Interviewer: The binder covers a surface of loops and strands on zebrafish WD repeat domain-containing protein 83 (wdr83).

The target sequence is: MAFPQPRPQAPQLPQHLWRTVDCQQGAVRAVRFNADGNYLLTCGSDKSLKLWSVSRGTLLKTYSGHGYEVLDADGSYDNSQLCSCSSDKTVILWDVASGQVTRKLRGHAGKVNCVQFNEEATVMLSGSIDGTVRCWDTRSRRMEPIQILDESQDGISSLKVSEHELLTGSVDGRVRRYDLRMGQLQVDYIGSPITCVCFSRDGQCTLSSSLDSTVRLLDKSTGEMLGEYSGHVNKGYKLDCCLTDKDTHVLSCSEDGHVYYWDLVEGSLTLKLPVGKAVVQSLSFHPTEPRLLTSMEGRVQVWGAEPEDAAENES

The starting nanobody, numbered sequentially along its chain, is: QVQLVETGGGLVQPGGSLRLSCTASGFTFSTYWMNWVRQAPGKGLEWLSGISYSGGSTSYADSVKGRFTISRDNAKNTLYLQMNSLQPDDTAVYFCARSEIYGDSYLGYFDYWGQGTQVTVSS

Predicted structure:
């Protein structure tokens, strides 16, 4: 009686190129999935924000209104609104369907590196090189922020919101976690300028990337370092990091034209994905599927866990 | 137009001190990282130090740690380098350079450079 052959493992990490989009926006500073993962946002050095269909790779709408490069953007959970931030020191709230600027919010004293809605899209949070995080009411006519967080000793590079918590990364080498309901603050000292922060999908860990070319995983409640991931190059750019849809791997952009994948638990390099020959500046992982967006120069690429022919037949 | 002008160079004895200044114009100084780089006679460019937007983060090459101090005054649009315990091998042209984010040893991060100021440490 012969043993059956082991079944192939489930589809693996997104490493198969599905689509290349030439965005015609100059350099794409940030690429983002929307909340459901069906659309993507591209933030252009040409001052434009664009919305695309992920599955078709087609341009749906262009949003013009920023005076300088667009550095980050986010979509509301219901796909009705976008927010964006720019080197022009402003945050813009957009109506998705009409393309109209709903509000153009001023007050930051320097370029605005990051922006996100809270889960209910009742608040936008923005982080600037001026060292402040500003909270803006999306449903009010007020042009002033409802809260300013100024604990950072230098610029804010990244922020993420999950439930009632705000995670920030600062050029001062610290990751800060705010409880927005209770006004409490936890500080984790990394020691090198932070470029990106995020929560794990299970909400128990935080991930940070920094200019010492190191990504670190910390226990959220204790601040204990659980993992440290290196071998990529992050020395001069605000590069993105993230976790996979199931918290199995850590990803980072790199200045050497690759996206690096490490096993979360083992810490070993699993895949060095060749994207191209320039800086891979931004990435975004699909909320629920093994699908990755990358940006390099003016080009966005969509990556899947299976060759495109197989994935196309499924959809 | 972006301009960076270094001053404060000159001749100094071994063990001496100098303070270099770099005055910036033509851009919003506080929105950029600033750096010091030097070039010794017959040698390549050597990054020395960098400072973040408001000074919350500084970094130094191993060759100058403990002897050099970078600082900035954003109200005066001026970058500084305090150089102590100078040695003959510190003889070089010193440049200030601007970057969008801190650059370590990769000088391609720097988009604008000053013309430099000569520092000579003679024994």
């Amino acid at each position: 009686m012969a043993f059956p052959q082991p079944r192939p493992q489930a589809p693996q990490l997104p490493q198969h190129l599905w689509r290349t989009v030439d965005c015609q926006q100059g350099a794409v500073r940030a690429v983002r999935f929307n909340a459901d993962g069906n659309y993507l946002l591209t933030c252009g050095s040409d001052k434009s924000l664009k919305l695309w269909s992920v599955s078709r790779g087609t341009l749906l709408k262009t949003y013009s209104g920023h005076g300088y490069e667009v550095l980050d953007a986010d979509g509301s959970y219901d796909n009705s609104q976008l927010c964006s931030c720019s080197s022009d020191k402003t945050v813009i709230l957009w109506d998705v369907a009409s393309g109209q600027v709903t509000r153009k919010l001023r007050g930051h004293a320097g370029k605005v590196n990051c922006v996100q809605f809270n889960e209910e899209a009742t608040v936008m949070l923005s982080g600037s090189i001026d060292g402040t995080v500003r909270c803006w009411d999306t449903r009010s006519r007020r042009m002033e922020p409802i809260q300013i967080l100024d604990e950072s000793q230098d610029g804010i590079s990244s922020l993420k919101v999950s439930e009632h918590e705000l995670l920030t990364g600062s050029v001062d080498g610290r990751v800060r976690r705010y409880d927005l309901r209770m006004g409490q603050l936890q500080v984790d000292y990394i020691g090198s300028p932070i470029t990106c922060v995020c929560f794990s999908r299970d909400g128990q860990c935080t991930l940070s990337s920094s200019l010492d070319s190191t990504v670190r995983l910390l226990d959220k409640s204790t601040g204990e370092m659980l993992g440290e991931y290196s071998g990529h190059v992050n020395k001069g750019y605000k590069l993105d990091c993230c976790l996979t849809d199931k918290d199995t791997h850590v990803l980072s952009c790199s200045e050497d034209g690759h996206v690096y994948y490490w096993d979360l638990v083992e810490g070993s390099l699993t895949l060095k994905l060749p994207v191209g020959k320039a800086v891979v500046q931004s990435l975004s992982f699909h909320p629920t599927e093994p699908r990755l967006l990358t940006s390099m120069e003016g080009r966005v690429q969509v990556w899947g866990a299976e060759p495109e022919d197989a994935a196309e037949n499924e959809s | 137009q972006v301009q960076l002008v270094e001053t404060g160079g000159g001749l100094v004895q071994p063990g001496g001190s100098l303070r270099l200044s770099c005055t910036a114009s033509g851009f919003t100084f506080s929105t950029y990282w600033m750096n010091w780089v030097r070039q010794a006679p017959g040698k390549g460019l050597e990054w020395l130090s960098g400072i973040s937007y408001s000074g919350g983060s500084t970094s130094y090459a191993d060759s100058v740690k403990g002897r050099f101090t970078i600082s900035r005054d954003n109200a005066k649009n001026t970058l500084y380098l305090q150089m102590n315990s100078l040695q003959p091998d510190d003889t070089a042209v010193y440049f200030c350079a601007r970057s969008e984010i801190y650059g370590d040893s990769y000088l391609g991060y720097f988009d604008y450079w000053g013309q430099g100021t000569q520092v000579t440490v003679s024994s």

What kind of evidence do we have?

Designer: None of these binders has been made or tested; structures and binding outcomes alike are computed.

Interviewer: Take T31I/I101S/Y102Q. In the binder's CDR1, T31 touches target I129. In CDR3, I101 and Y102 meet target L211, with I101 also against G236, Y237 and K238. Does this variant gain affinity?

Designer: No, predicted affinity falls, and no reliable pose emerges. Lost hydrophobic contact in CDR3 may contribute, but the mutations cannot be separated.

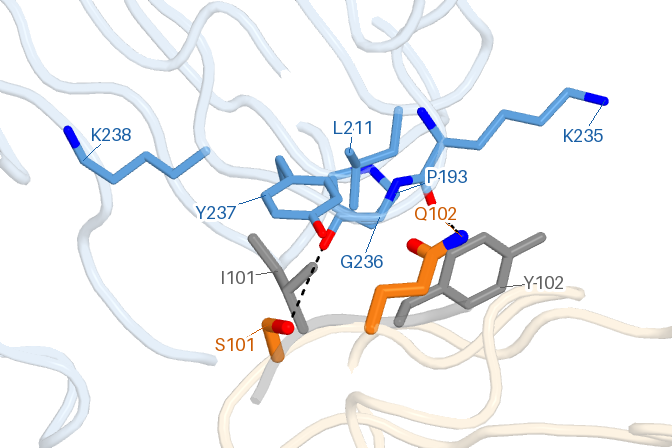
Y102Q and I101S near target L211, G236 and Y237, with old side chains gray, new ones orange and target residues blue. Dashes in these pictures mark polar contacts in a single prediction; only those that persist from model to model count as bonds in the text.

Interviewer: Binder Y106 in CDR3 has no consistent target contact. What is your verdict on Y106H?

Designer: Neutral; modelled binding is flat, so the starting design stays. Histidine only grazes target Y237 and E255, which may be why it matters little.

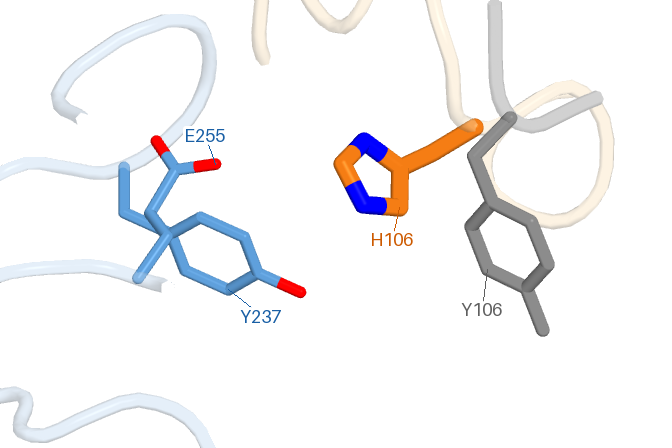
Y106H with target Y237 and E255.

Interviewer: Binder S57 in CDR2 rests on target V171. Is S57Y predicted to bind more strongly?

Designer: Yes, far more strongly, and it becomes the best design so far. Tyrosine covers target V171 and P193, nonpolar side chains that probably suit a broad ring. Binder Y102 also gains contacts, including a hydrogen bond to the target's I194 backbone.

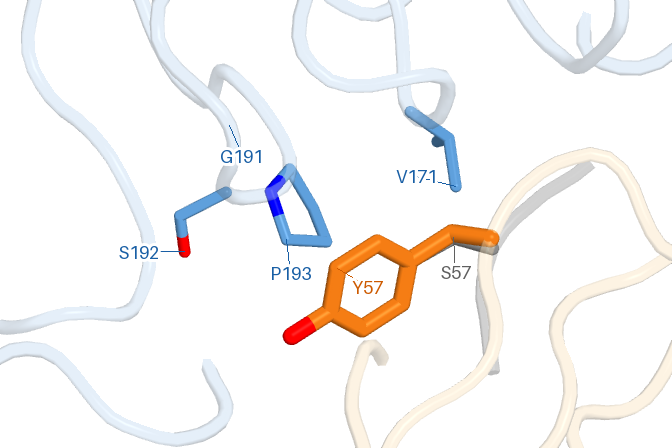
S57Y with target V171 and P193.

Interviewer: Y53T/Y57S/Y106H removes the CDR2 rings lying on target I129, V171 and P193, and changes the unengaged binder Y106. Better, worse or the same?

Designer: Far worse in the prediction, with no credible pose. Only Y53T distinguishes it from the Y106H variant, which has a pose, so the ring at 53 seems important.

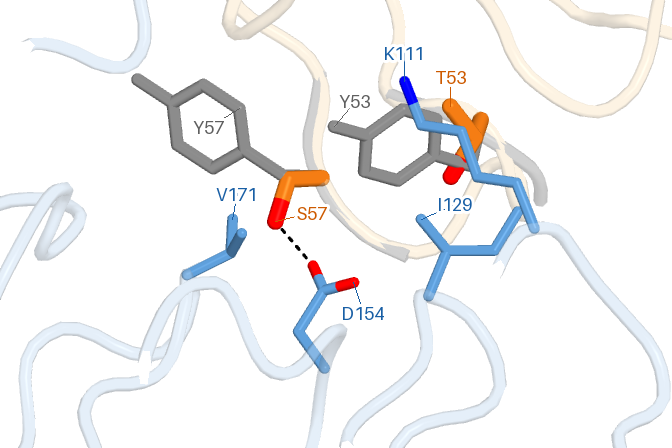
Y57S and Y53T with target I129, D154 and V171.

Interviewer: T31R/Y57N/I101T alters the binder's contacts with target I129, with V171 and P193, and with G236 and Y237, respectively. Is it a poorer binder than the best design so far?

Designer: Yes, it is predicted to be much poorer, and cannot be placed with confidence. More polar side chains may cover these patches badly, though none can be blamed alone.

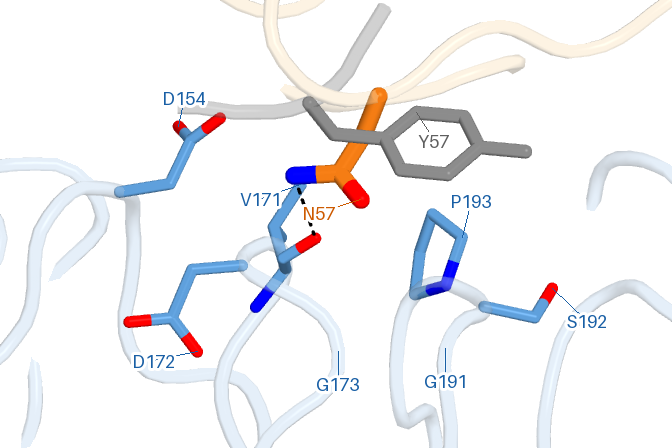
Y57N with target V171 and P193.

Interviewer: Binder I101 lies on target G236 and Y237, D104 brushes target K235, and Y106 has no steady partner. Should I101W/D104E/Y106D enhance or reduce affinity?

Designer: It is expected to do neither, and is not kept. Tryptophan reaches target S157, V171, L211 and K238, while the acidic residues add no contacts. Binder Y57 and Y102 both lose target V171, so gains and losses may cancel.

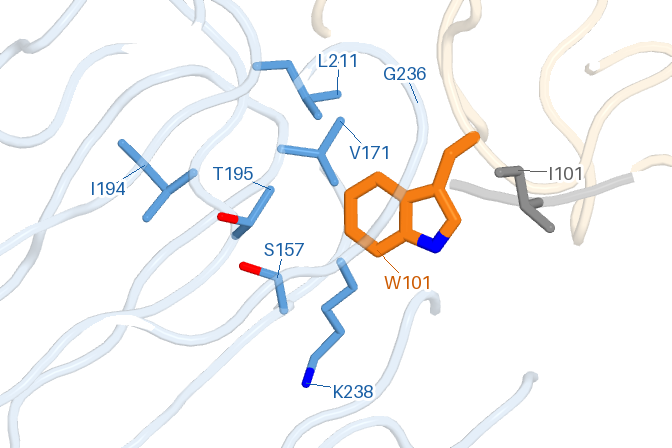
I101W with target S157, V171, L211 and K238.

Interviewer: Consider T31E/Y57S/Y102F/Y106H. Binder T31 touches target I129, Y57 covers target V171 and P193, and Y106 is free. Binder Y102 sits among target V171, T195, L211, Y237 and K238, hydrogen-bonding to the I194 and G236 backbones. Is there an affinity gain?

Designer: Yes, a slight predicted one, and all four mutations carry forward. E31 forms a salt bridge with target K89, and S57 hydrogen-bonds to the target's V171 backbone. F102 keeps the pocket, losing the bond to target I194 but adding S157, while H106 stays free. Charge pairing and a more hydrophobic ring plausibly offset the lost tyrosine at 57.

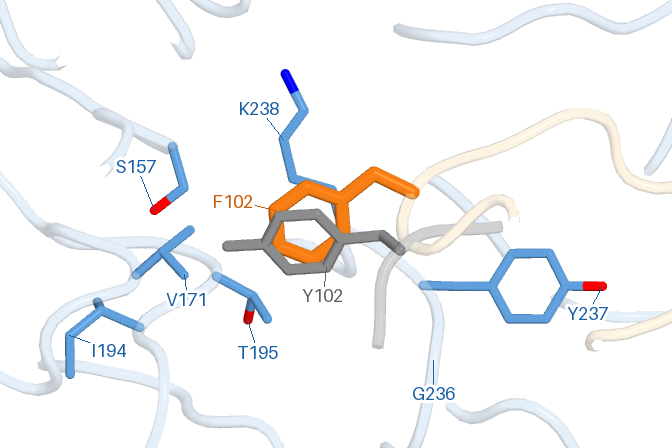
Y102F with target S157, V171, I194 and T195.

Interviewer: Binder I101 now touches only target G236, and F102 fills that pocket. How do you judge I101Y/F102Y?

Designer: Neutral; computed binding is level, and neither mutation is kept. The pose shifts: Y101 adds target Y237, while Y102 touches just target P193 and L211. Renewed hydrogen bonds from binder S54 to target Q153 and D154 may compensate.

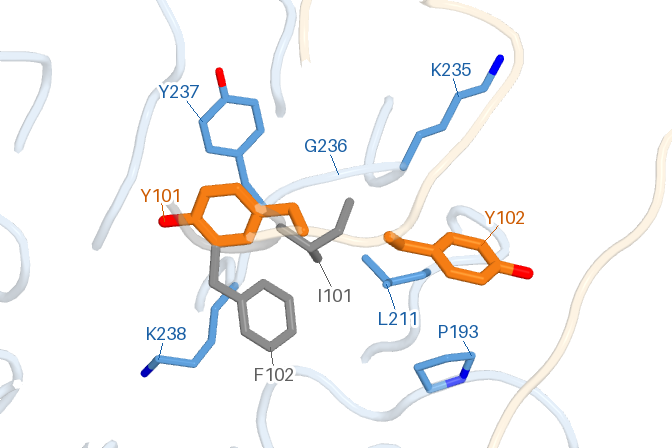
F102Y and I101Y with target P193, L211, G236 and Y237.

Interviewer: Binder Y53 lies against target I129, D154 and V171, and S57 meets target V171 and P193. Is Y53S/S57Y predicted to bind more strongly?

Designer: No, it appears to bind far more weakly, with no dependable pose. Since S57Y helps in the starting design, suspicion falls on Y53S.

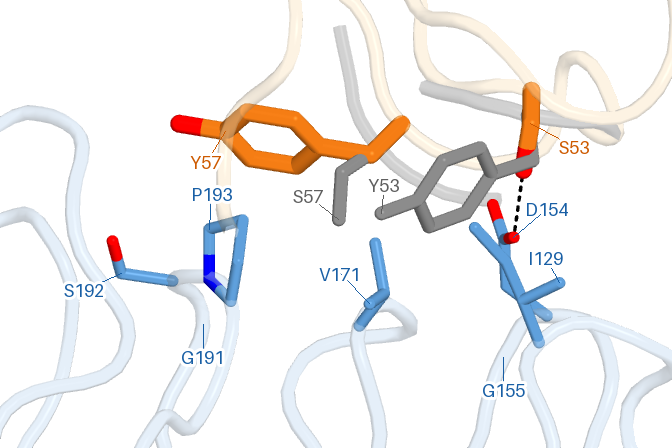
S57Y and Y53S with target I129, D154, V171 and P193.

Interviewer: Binder G103 in CDR3 only skims target Y237. Is G103W better, worse or the same?

Designer: About the same as modelled, so glycine stays. Tryptophan contacts target P193, L211 and K235, with hydrogen bonds to the latter two's backbones. However, binder F102 loses target S157 and T195, suggesting that the added bulk comes at its neighbour's expense.

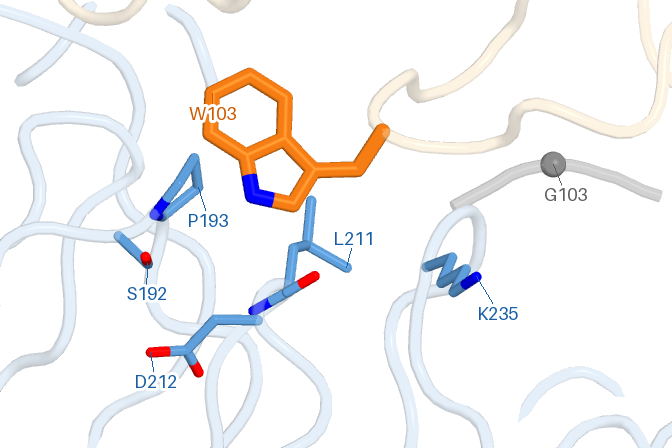
G103W with target P193, L211 and K235.

Interviewer: Y53S alone removes the ring from target I129, D154 and V171. Is that a poorer binder?

Designer: Yes, far poorer by prediction, without a convincing pose. This isolates the mutation: serine is probably too short to bridge the target's I129 and V171.

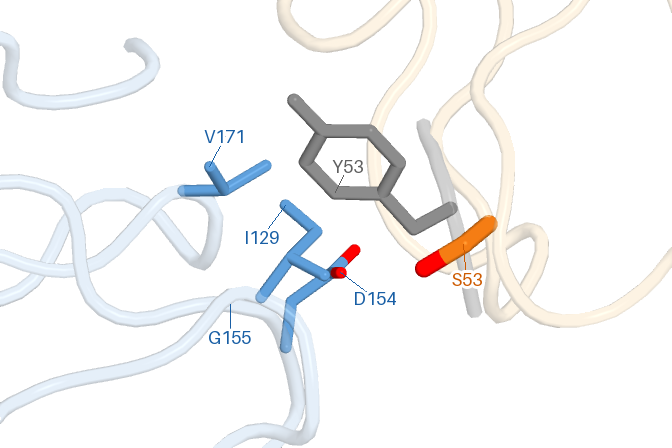
Y53S with target I129, D154 and V171.

Interviewer: Binder E31 pairs with target K89, S99 has no stable contact, and F102 occupies its pocket. Is E31T/S99D/F102Y expected to enhance or reduce affinity?

Designer: It is expected to reduce it greatly, and no trustworthy pose remains. Only S99D separates this from the earlier Y106H variant, which implicates the aspartate. The contacts do not explain why.

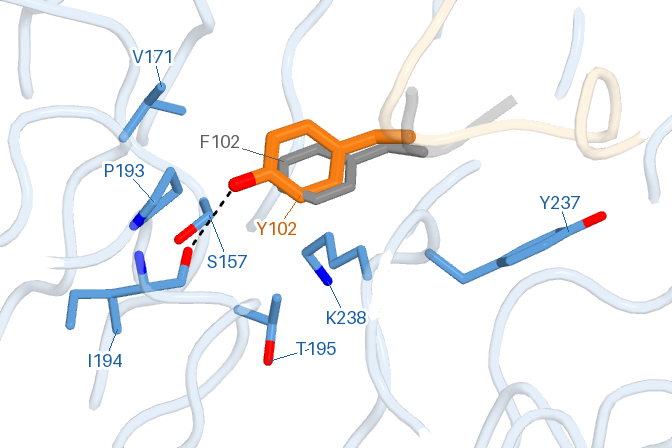
F102Y with target V171, T195, Y237 and K238.

Interviewer: Binder S54 bonds through its backbone to target D154, while S57 bonds to target V171 and touches P193. Does S54G/S57Y gain affinity?

Designer: Yes, predicted affinity improves slightly, making this the best design so far. G54 keeps the backbone bond, which needs no side chain, and Y57 covers target V171 and P193. Binder H106 now engages target K235. The ring may be helping again, but the credit belongs to the pair.

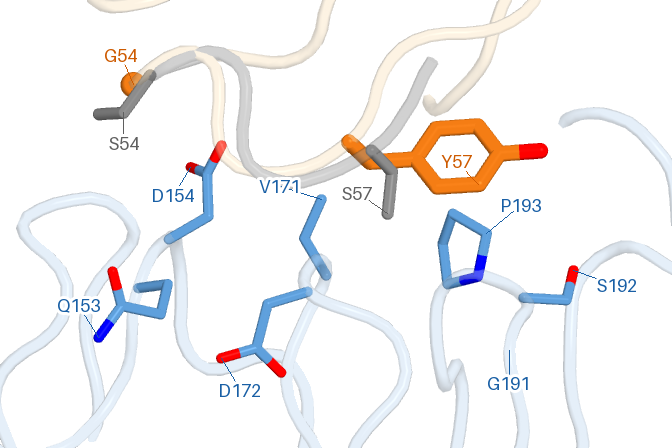
S57Y and S54G with target D154, V171 and P193.

Interviewer: G54S/Y57S/F102W reverses that pair, beside target D154, V171 and P193, and enlarges the ring lying against target T195 and L211. Your verdict?

Designer: Neutral; predicted binding is flat, and the variant is not adopted. The serines bond to target D154 and V171 as before. W102 retains much of the pocket and the backbone bond to target G236, so there seems to be room for a larger ring.

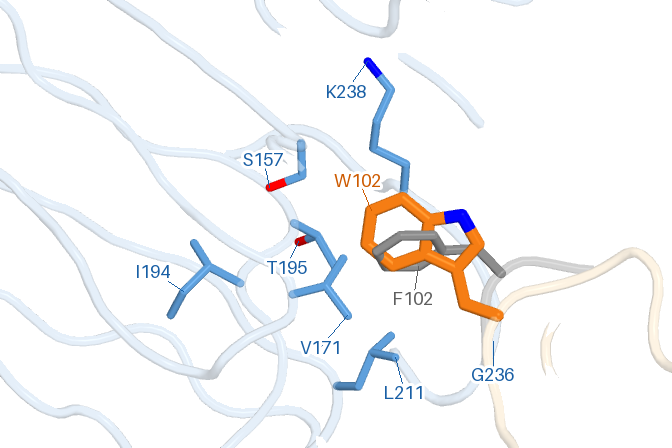
F102W with target V171, T195, L211 and G236.

Interviewer: Binder Y53 rests on target I129 and V171, and D104 lightly touches target K235. Is Y53S/D104E predicted to bind more strongly?

Designer: No, it appears to bind far more weakly. S53 keeps target I129 but loses V171, and E104 finds no steady partner. Given the result for Y53S alone, the missing ring is the likelier cause.

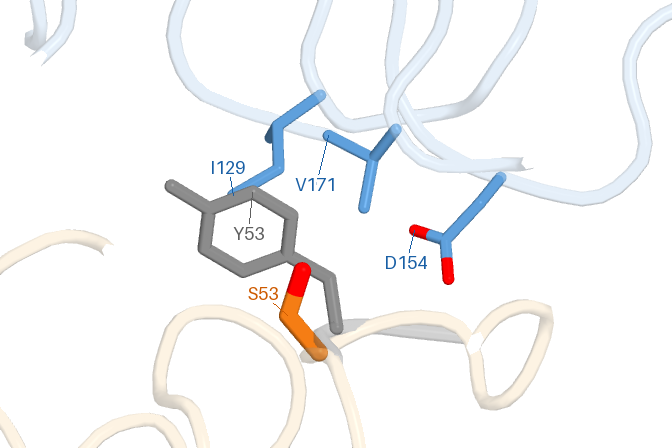
Y53S with target I129, D154 and V171.

Interviewer: Which design is best overall?

Designer: The one carrying T31E/S54G/S57Y/Y102F/Y106H. It is predicted to bind far better than the start, with moderate confidence in its interface.

Its sequence is: QVQLVETGGGLVQPGGSLRLSCTASGFTFSEYWMNWVRQAPGKGLEWLSGISYGGGYTSYADSVKGRFTISRDNAKNTLYLQMNSLQPDDTAVYFCARSEIFGDSHLGYFDYWGQGTQVTVSS

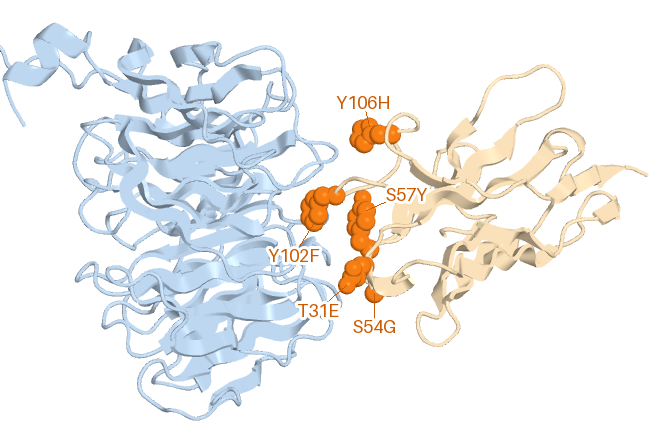
The whole final complex, with the target pale blue, the binder pale orange and side chains that differ from the start as orange spheres.

Interviewer: What does this target want from a binder?

Designer: The predictions favor aromatic rings on its nonpolar patches: binder Y53 across target I129 and V171, and binder W33 and Y57 on target V171 and P193. Serine at 57 is workable in some combinations. Binder position 102 suits an aromatic side chain, with phenylalanine in the best design and tyrosine or tryptophan tolerated.

Polar contacts surround these rings. Binder S52 and the backbone of 54 to 56 hydrogen-bond to target D154, and glutamate at 31 pairs with target K89, though its benefit is never isolated.

The predictions argue against shrinking binder Y53, placing aspartate at 99, or making several packing residues polar at once. Extra bulk at binder 101 or 103 brings new contacts but no expected gain in binding.